# Mutations in a minibinder against a NUDIX domain-containing protein

The target was a NUDIX domain-containing protein from Bacillales.

Target sequence: MISETTELPIRRSGIAAVLVKKVDGEDRVLLLKRASRTLNGAWCYIGGGIEPGEKAWQAAQREIREEKGIDIRTLYTGNTFDQFYSPATNDIYMAPVFVGLVEN

Starting binder: VIRLRYPPEAVAGPLAPYIQAFLAFAAADEQGNREAAGELPPGTTVEEVRSDSGRLLALEIRRADGSLLRRVVFDYQ

Folding the sequences together gives this model.
Amino acid sequence: MISETTELPIRRSGIAAVLVKKVDGEDRVLLLKRASRTLNGAWCYIGGGIEPGEKAWQAAQREIREEKGIDIRTLYTGNTFDQFYSPATNDIYMAPVFVGLVEN
Amino acid sequence: VIRLRYPPEAVAGPLAPYIQAFLAFAAADEQGNREAAGELPPGTTVEEVRSDSGRLLALEIRRADGSLLRRVVFDYQ
Repeated sequence: MISETTELPIRRSGIAAVLVKKVDGEDRVLLLKRASRTLNGAWCYIGGGIEPGEKAWQAAQREIREEKGIDIRTLYTGNTFDQFYSPATNDIYMAPVFVGLVEN
Repeated sequence: VIRLRYPPEAVAGPLAPYIQAFLAFAAADEQGNREAAGELPPGTTVEEVRSDSGRLLALEIRRADGSLLRRVVFDYQ
């Protein structure tokens, strides 16, 4: 039997997105109030799962559309990941962070 | 308000990935390059502006000479 039982799994099934909107010449980061594993009821970014057949950037666009009703014109890579240990699932969640520009 | 100033590599805490993502965006935009993450100029600092209760209100990114590179305000919806 091949055993891999000592490794902690990495769950790479999701994305995160930060929205930036320019209002009167000033950049604003738009945050959501929602329940989360990390900050129950606290303000946070947009996040969600990658669906079958989606690339990560496509999932980010879809999640933004679902949460805000906005079709993002341009996504930037944030060149980082949101990652943390999840006790409930005994794994590491690792999600790329994107930056989306919101048009007025 | 409370102001916390640090070099970009010192960013920490639960919002660190999102601050890092914004720094990457700001660097790319400063360089006019939207297809790749940019690097911030040497000597760049990040300043967190927080309410007295600790809520993050804004980030101010400044060049080594103190000029403002970019400012973002957190809009709690």

All structures and binding effects described here came from computational prediction, not from measurement.

## Round 1: Y18F and F25Q

On the binder's helix, Y18 touched target A16, V18 and V97 and hydrogen-bonded to Y45 and D82, while binder F25 lay against target Y76, V99 and L101. With Y18F and F25Q introduced, the predicted verdict for binding was impairment, so the start remained the incumbent. No reliable pose emerged. Either the missing hydroxyl or a polar amide facing hydrophobic residues could have been responsible.

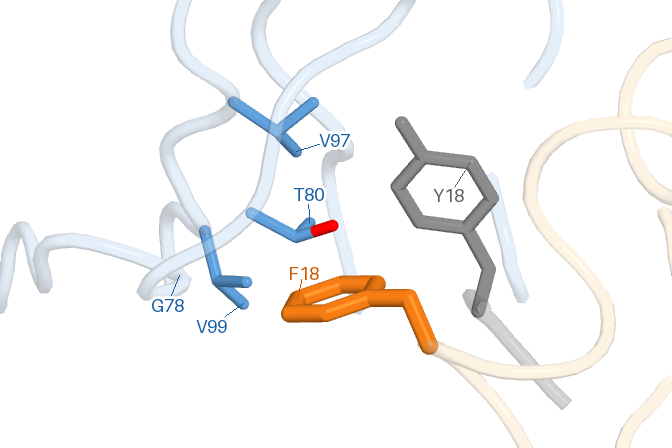
Y18F near target G78, T80, V97 and V99, with the old binder overlaid on the new pose (old side chain gray, new orange, target residues blue). Here and below, any dashes link polar atoms that lie close in one sampled model; the text counts only contacts that most of the models share.

## Round 2: V72F

Binder V72, on strand 4, touched target D27, R28 and V29. V72F was predicted to be beneficial and was carried forward. The ring kept D27 and V29, left R28 and reached V20. That extra hydrophobic packing probably outweighed losses elsewhere, including binder Y18's hydrogen bond to target Y45.

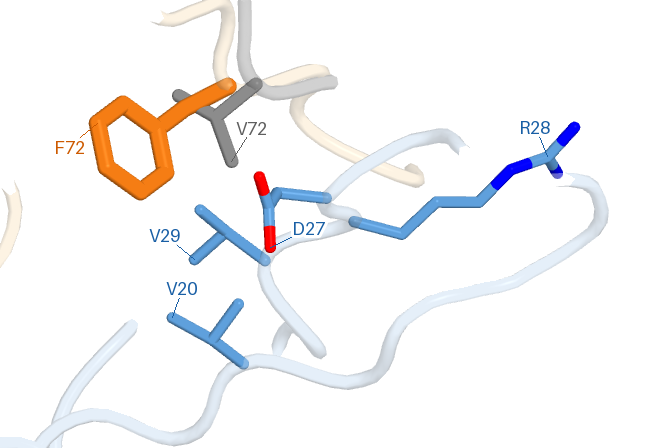
V72F with target V20, D27, R28 and V29.

## Round 3: A21W and F72H

Binder A21, on the helix, sat against target G78 and V97, while binder F72 covered target V20, D27 and V29. The A21W and F72H variant was computed to bind far less favorably than the incumbent. It could not be placed reliably. Crowding by tryptophan and poorer packing by histidine were both plausible causes.

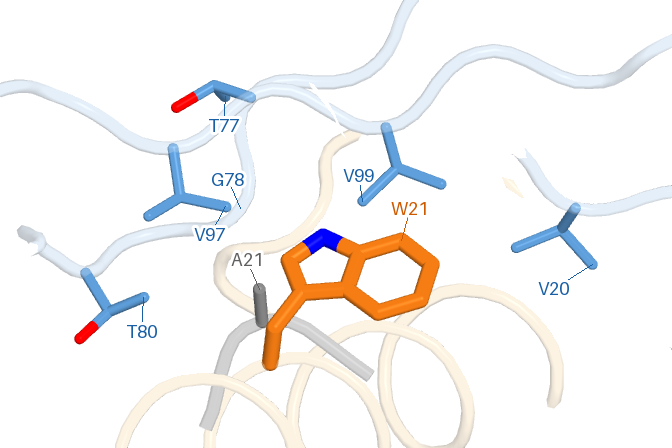
A21W with target G78, T80, V97 and V99.

## Round 4: A21N

A21N alone replaced the methyl group facing target G78 and V97. Introduced into the incumbent, it produced a loss in computed binding. Asparagine found no lasting partner, the binder shifted, and its Q20 lost a hydrogen bond to target T80. The spot seemed too tight for a larger, polar group.

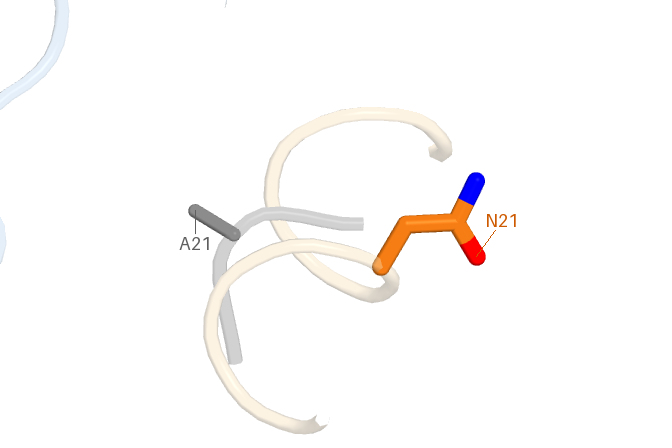
A21N, with the old binder overlaid on the new pose and no target residue near enough to draw.

## Round 5: F74R

Binder F74, on strand 4, rested on target V29 and L31. F74R, when placed in the incumbent, shifted predicted binding unfavorably. Arginine kept L31, reached target W43 and hydrogen-bonded to the backbone of A42, but left V29. The new contacts apparently did not repay the lost hydrophobic cover.

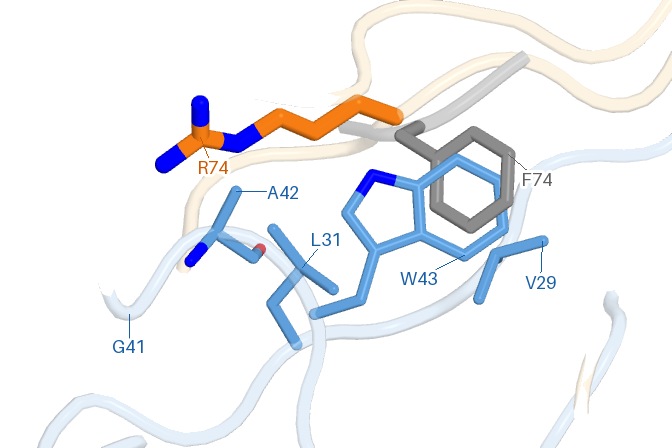
F74R with target V29, L31, A42 and W43.

## Round 6: R34D and F72I

Binder loop residue R34 touched target T74 and Y76, and binder F72 touched target V20, D27 and V29. Together, R34D and F72I lowered predicted affinity. Aspartate made no stable contact, while isoleucine lost V20 and only grazed D27 and V29. Both side chains may have been too short, though their effects were not separated.

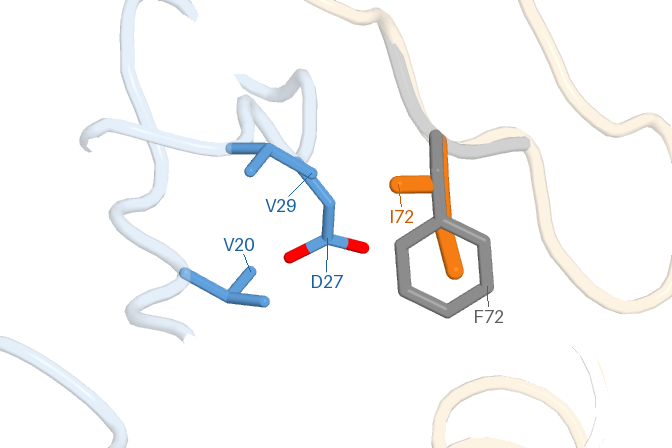
F72I with target V20, D27 and V29.

## Round 7: A21Y

A21Y put an aromatic ring where the binder's alanine met target G78 and V97. The computed verdict for binding was severe impairment. No dependable pose was found, which suggested that the helix approached the target too closely here to accommodate tyrosine.

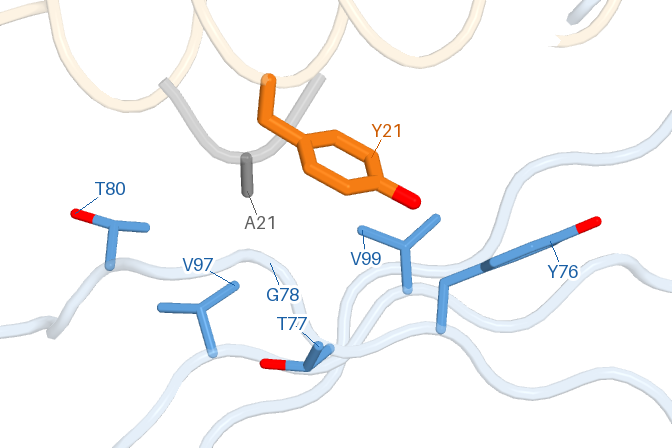
A21Y with target Y76, G78, T80 and V97.

## Round 8: A21Y and A24T

Binder A21 and A24, one helical turn apart, both touched target G78, with A21 also meeting V97. Applied together, A21Y and A24T were predicted to be strongly detrimental. The pose was again uncertain. Tyrosine alone had already caused a large loss, so little could be inferred about threonine.

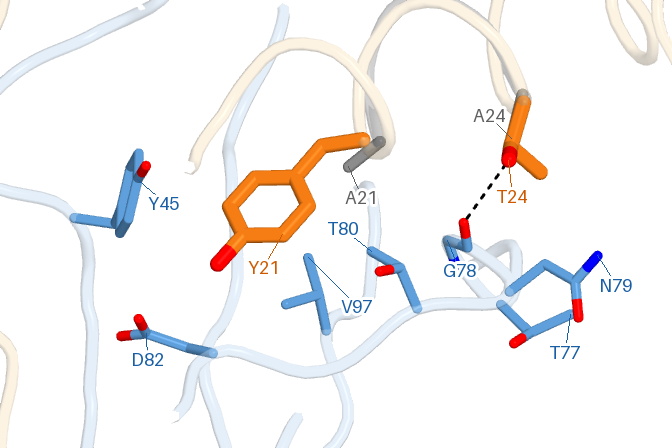
A21Y and A24T with target G78, N79, T80 and V97.

## Round 9: R71K

In the incumbent, R71 on strand 4 only brushed target E26 and D27. The R71K variant was predicted to bind about as favorably as the incumbent, which stayed in place. Lysine grazed D27. Keeping the charge at such a peripheral position probably left little to gain or lose.

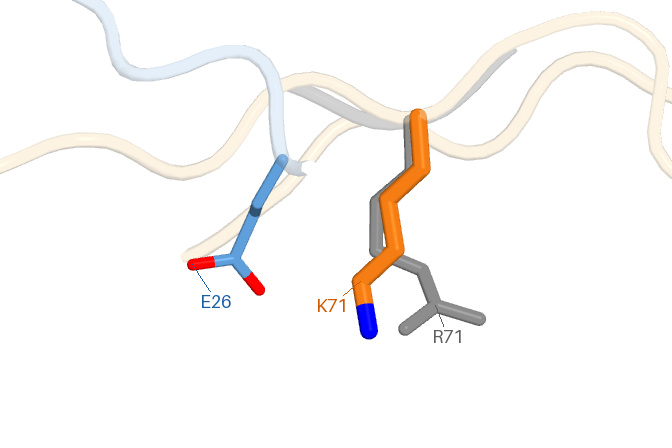
R71K with target E26.

## Round 10: P14L and F74M

Binder loop residue P14 skimmed target N40, and binder F74 covered target V29 and L31. P14L with F74M produced a loss in predicted binding. Leucine had no persistent contact, methionine kept both of the ring's partners, and binder F22 lost target V20. A looser loop or less snug packing at 74 might have explained it.

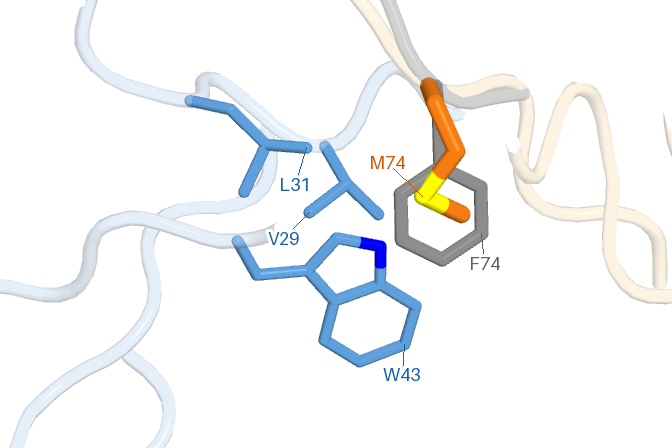
F74M with target V29, L31 and W43.

## Round 11: A21Q and Y76R

Binder A21 faced target G78 and V97, while the binder's own Y76, on strand 4, lay against target L31 and W43. A21Q and Y76R shifted modelled binding unfavorably. Glutamine hydrogen-bonded to target T80 and the backbones of G78 and V97, but arginine held no contact. Binder Q20 also lost its bond to T80, and binder F72 left target V20. The added hydrogen bonds apparently could not offset these losses.

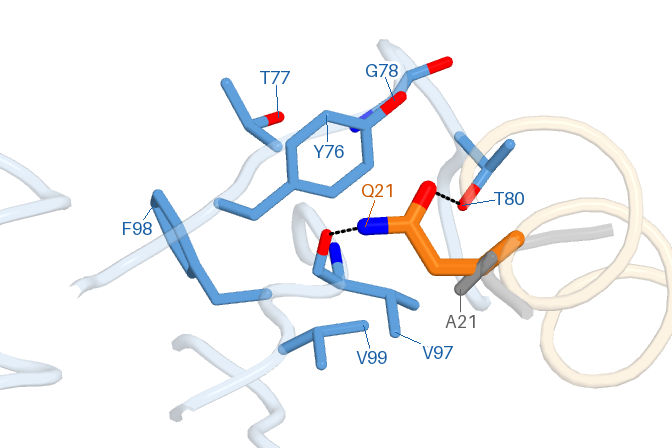
A21Q with target T77, G78, T80, V97 and V99.

## Round 12: F25D

F25, on the binder's helix, packed against target Y76, V99 and L101. F25D sharply lowered predicted affinity. No trustworthy pose remained. Aspartate likely removed the ring's packing and brought a charge to a nonpolar patch, where shedding its water would be costly.

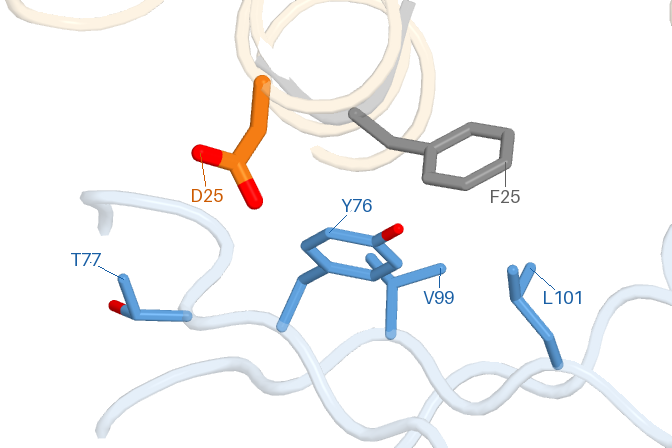
F25D with target Y76, T77, V99 and L101.

## Round 13: Y18M and F22L

Binder Y18 touched target A16, V18, Y45 and V97 and hydrogen-bonded to D82. Its helix neighbor F22 touched target V18, V20 and V29. With Y18M and F22L introduced, the predicted verdict was improvement, and both were carried forward.

Methionine kept V18 and Y45, leucine kept V18 and V29, and binder D75 and Q77 picked up target L30 and L32, respectively. Slimmer hydrophobic side chains may have let the binder seat better, but neither mutation was tested alone.

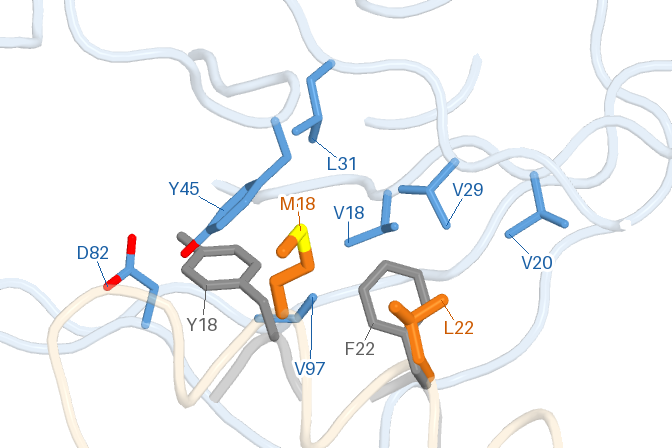
Y18M and F22L with target V18, V20, V29, Y45 and D82.

## Round 14: P17V and D75I

Binder P17, on the helix, touched target D82. Binder D75, on strand 4, touched target L30 and formed backbone hydrogen bonds with V29 and L31. P17V with D75I was predicted to be roughly neutral and was not kept. Those contacts survived and isoleucine added target R28, although binder A21 lost target V97 and binder Q77 lost target L32. Strand pairing relies on the backbone, which may explain the tolerance.

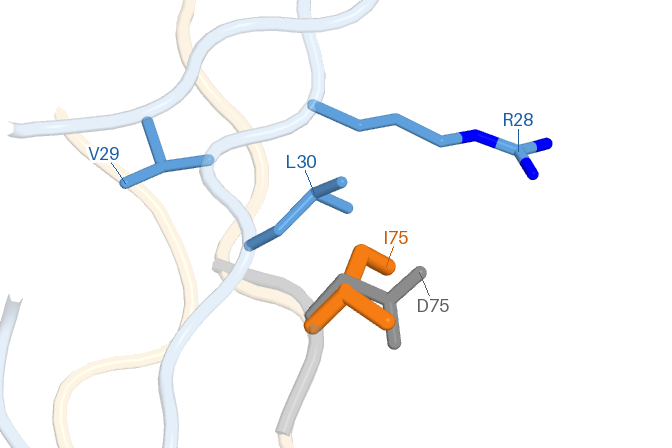
D75I with target R28, V29 and L30.

## Round 15: L4R and D29E

Neither L4, on the binder's first strand, nor D29, on its helix, touched the target consistently. The L4R and D29E variant was predicted to bind more favorably than the incumbent and replaced it. Glutamate packed against and hydrogen-bonded to target Y76, while arginine stayed out of contact. Glutamate's extra reach offered a plausible explanation, but an indirect contribution from L4R could not be excluded.

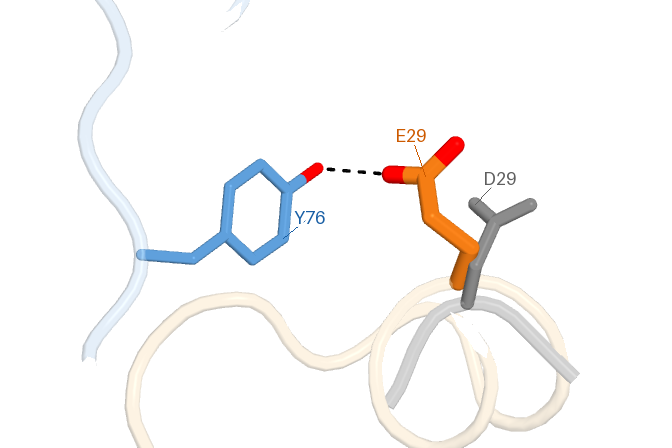
D29E with target Y76.

## Round 16: Q31E

Q31, on the binder's helix, had no regular partner on the target. Q31E produced essentially no net change in computed binding and was not kept. Glutamate also stayed clear of the target, probably why the charge mattered little, although binder F72 lost target V20.

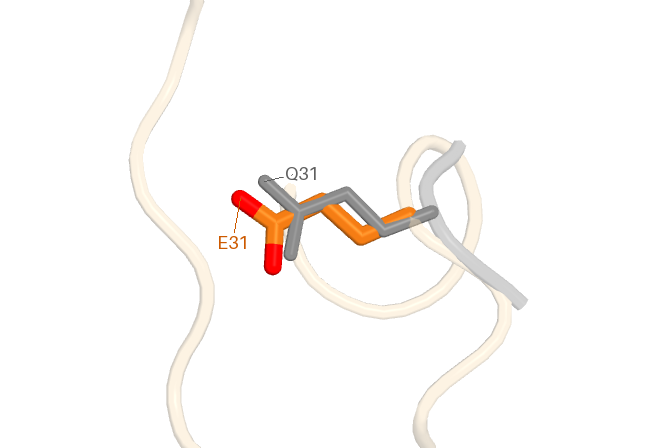
Q31E, with no target residue near enough to draw.

## Round 17: A21F

Binder A21 still nestled against target G78 and V97. A21F, when placed in the incumbent, shifted predicted binding very unfavorably. The ring reached target V18, Y45, T80, D82 and V97, but binder P17, M18 and Q20 lost interactions with D82, V18 and T80, respectively. It appeared to make room by displacing its neighbors.

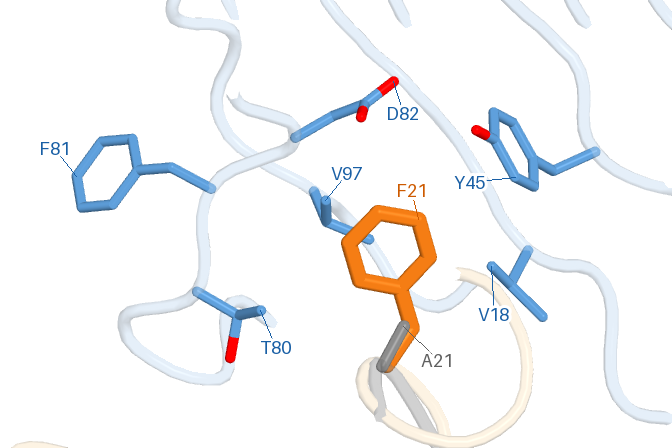
A21F near target V18, Y45, T80, D82 and V97, with the old binder overlaid on the new pose.

## The resulting design

The best design carried L4R, Y18M, F22L, D29E and V72F. It ranked far above the start in predicted binding, with a confidently modelled interface.

Final sequence: VIRRRYPPEAVAGPLAPMIQALLAFAAAEEQGNREAAGELPPGTTVEEVRSDSGRLLALEIRRADGSLLRRFVFDYQ

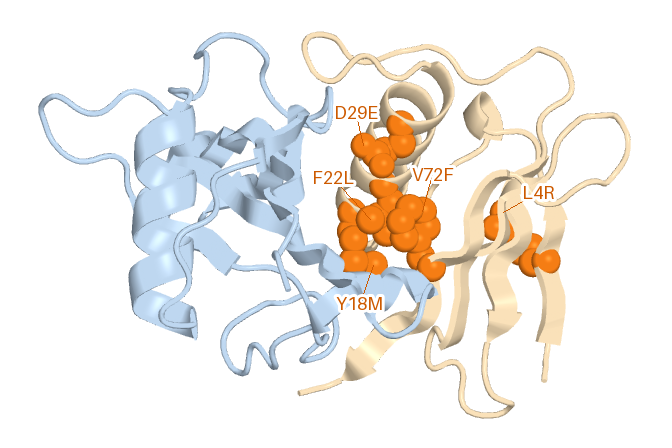
The whole complex, with the target pale blue, the binder pale orange and side chains that differ from the start as orange spheres.

## What this target wanted from a binder

The predictions favored a closely seated helix beside a paired strand. On the helix, alanine suited position 21, opposite target G78 and V97, and phenylalanine suited 25, against target V20, Y76 and V99. Methionine at 18 and leucine at 22 together outranked the aromatic pair. Around this core, binder Q20 hydrogen-bonded to target T80, and binder E29 and R34 to target Y76.

Along the strand, the backbones of binder residues 73, 75 and 77 paired with target D27, V29 and L31. The favored side chains between them were aromatic: binder F72 reaching target V20, F74 over target V29 and L31, and Y76 against target L31 and W43.

The tested changes at binder 31 and 71, and at 17 and 75 together, made little difference. The predictions argued against enlarging A21, especially to an aromatic, and against trading the rings at 25 or 74 for charged groups, even when a new hydrogen bond came with the trade.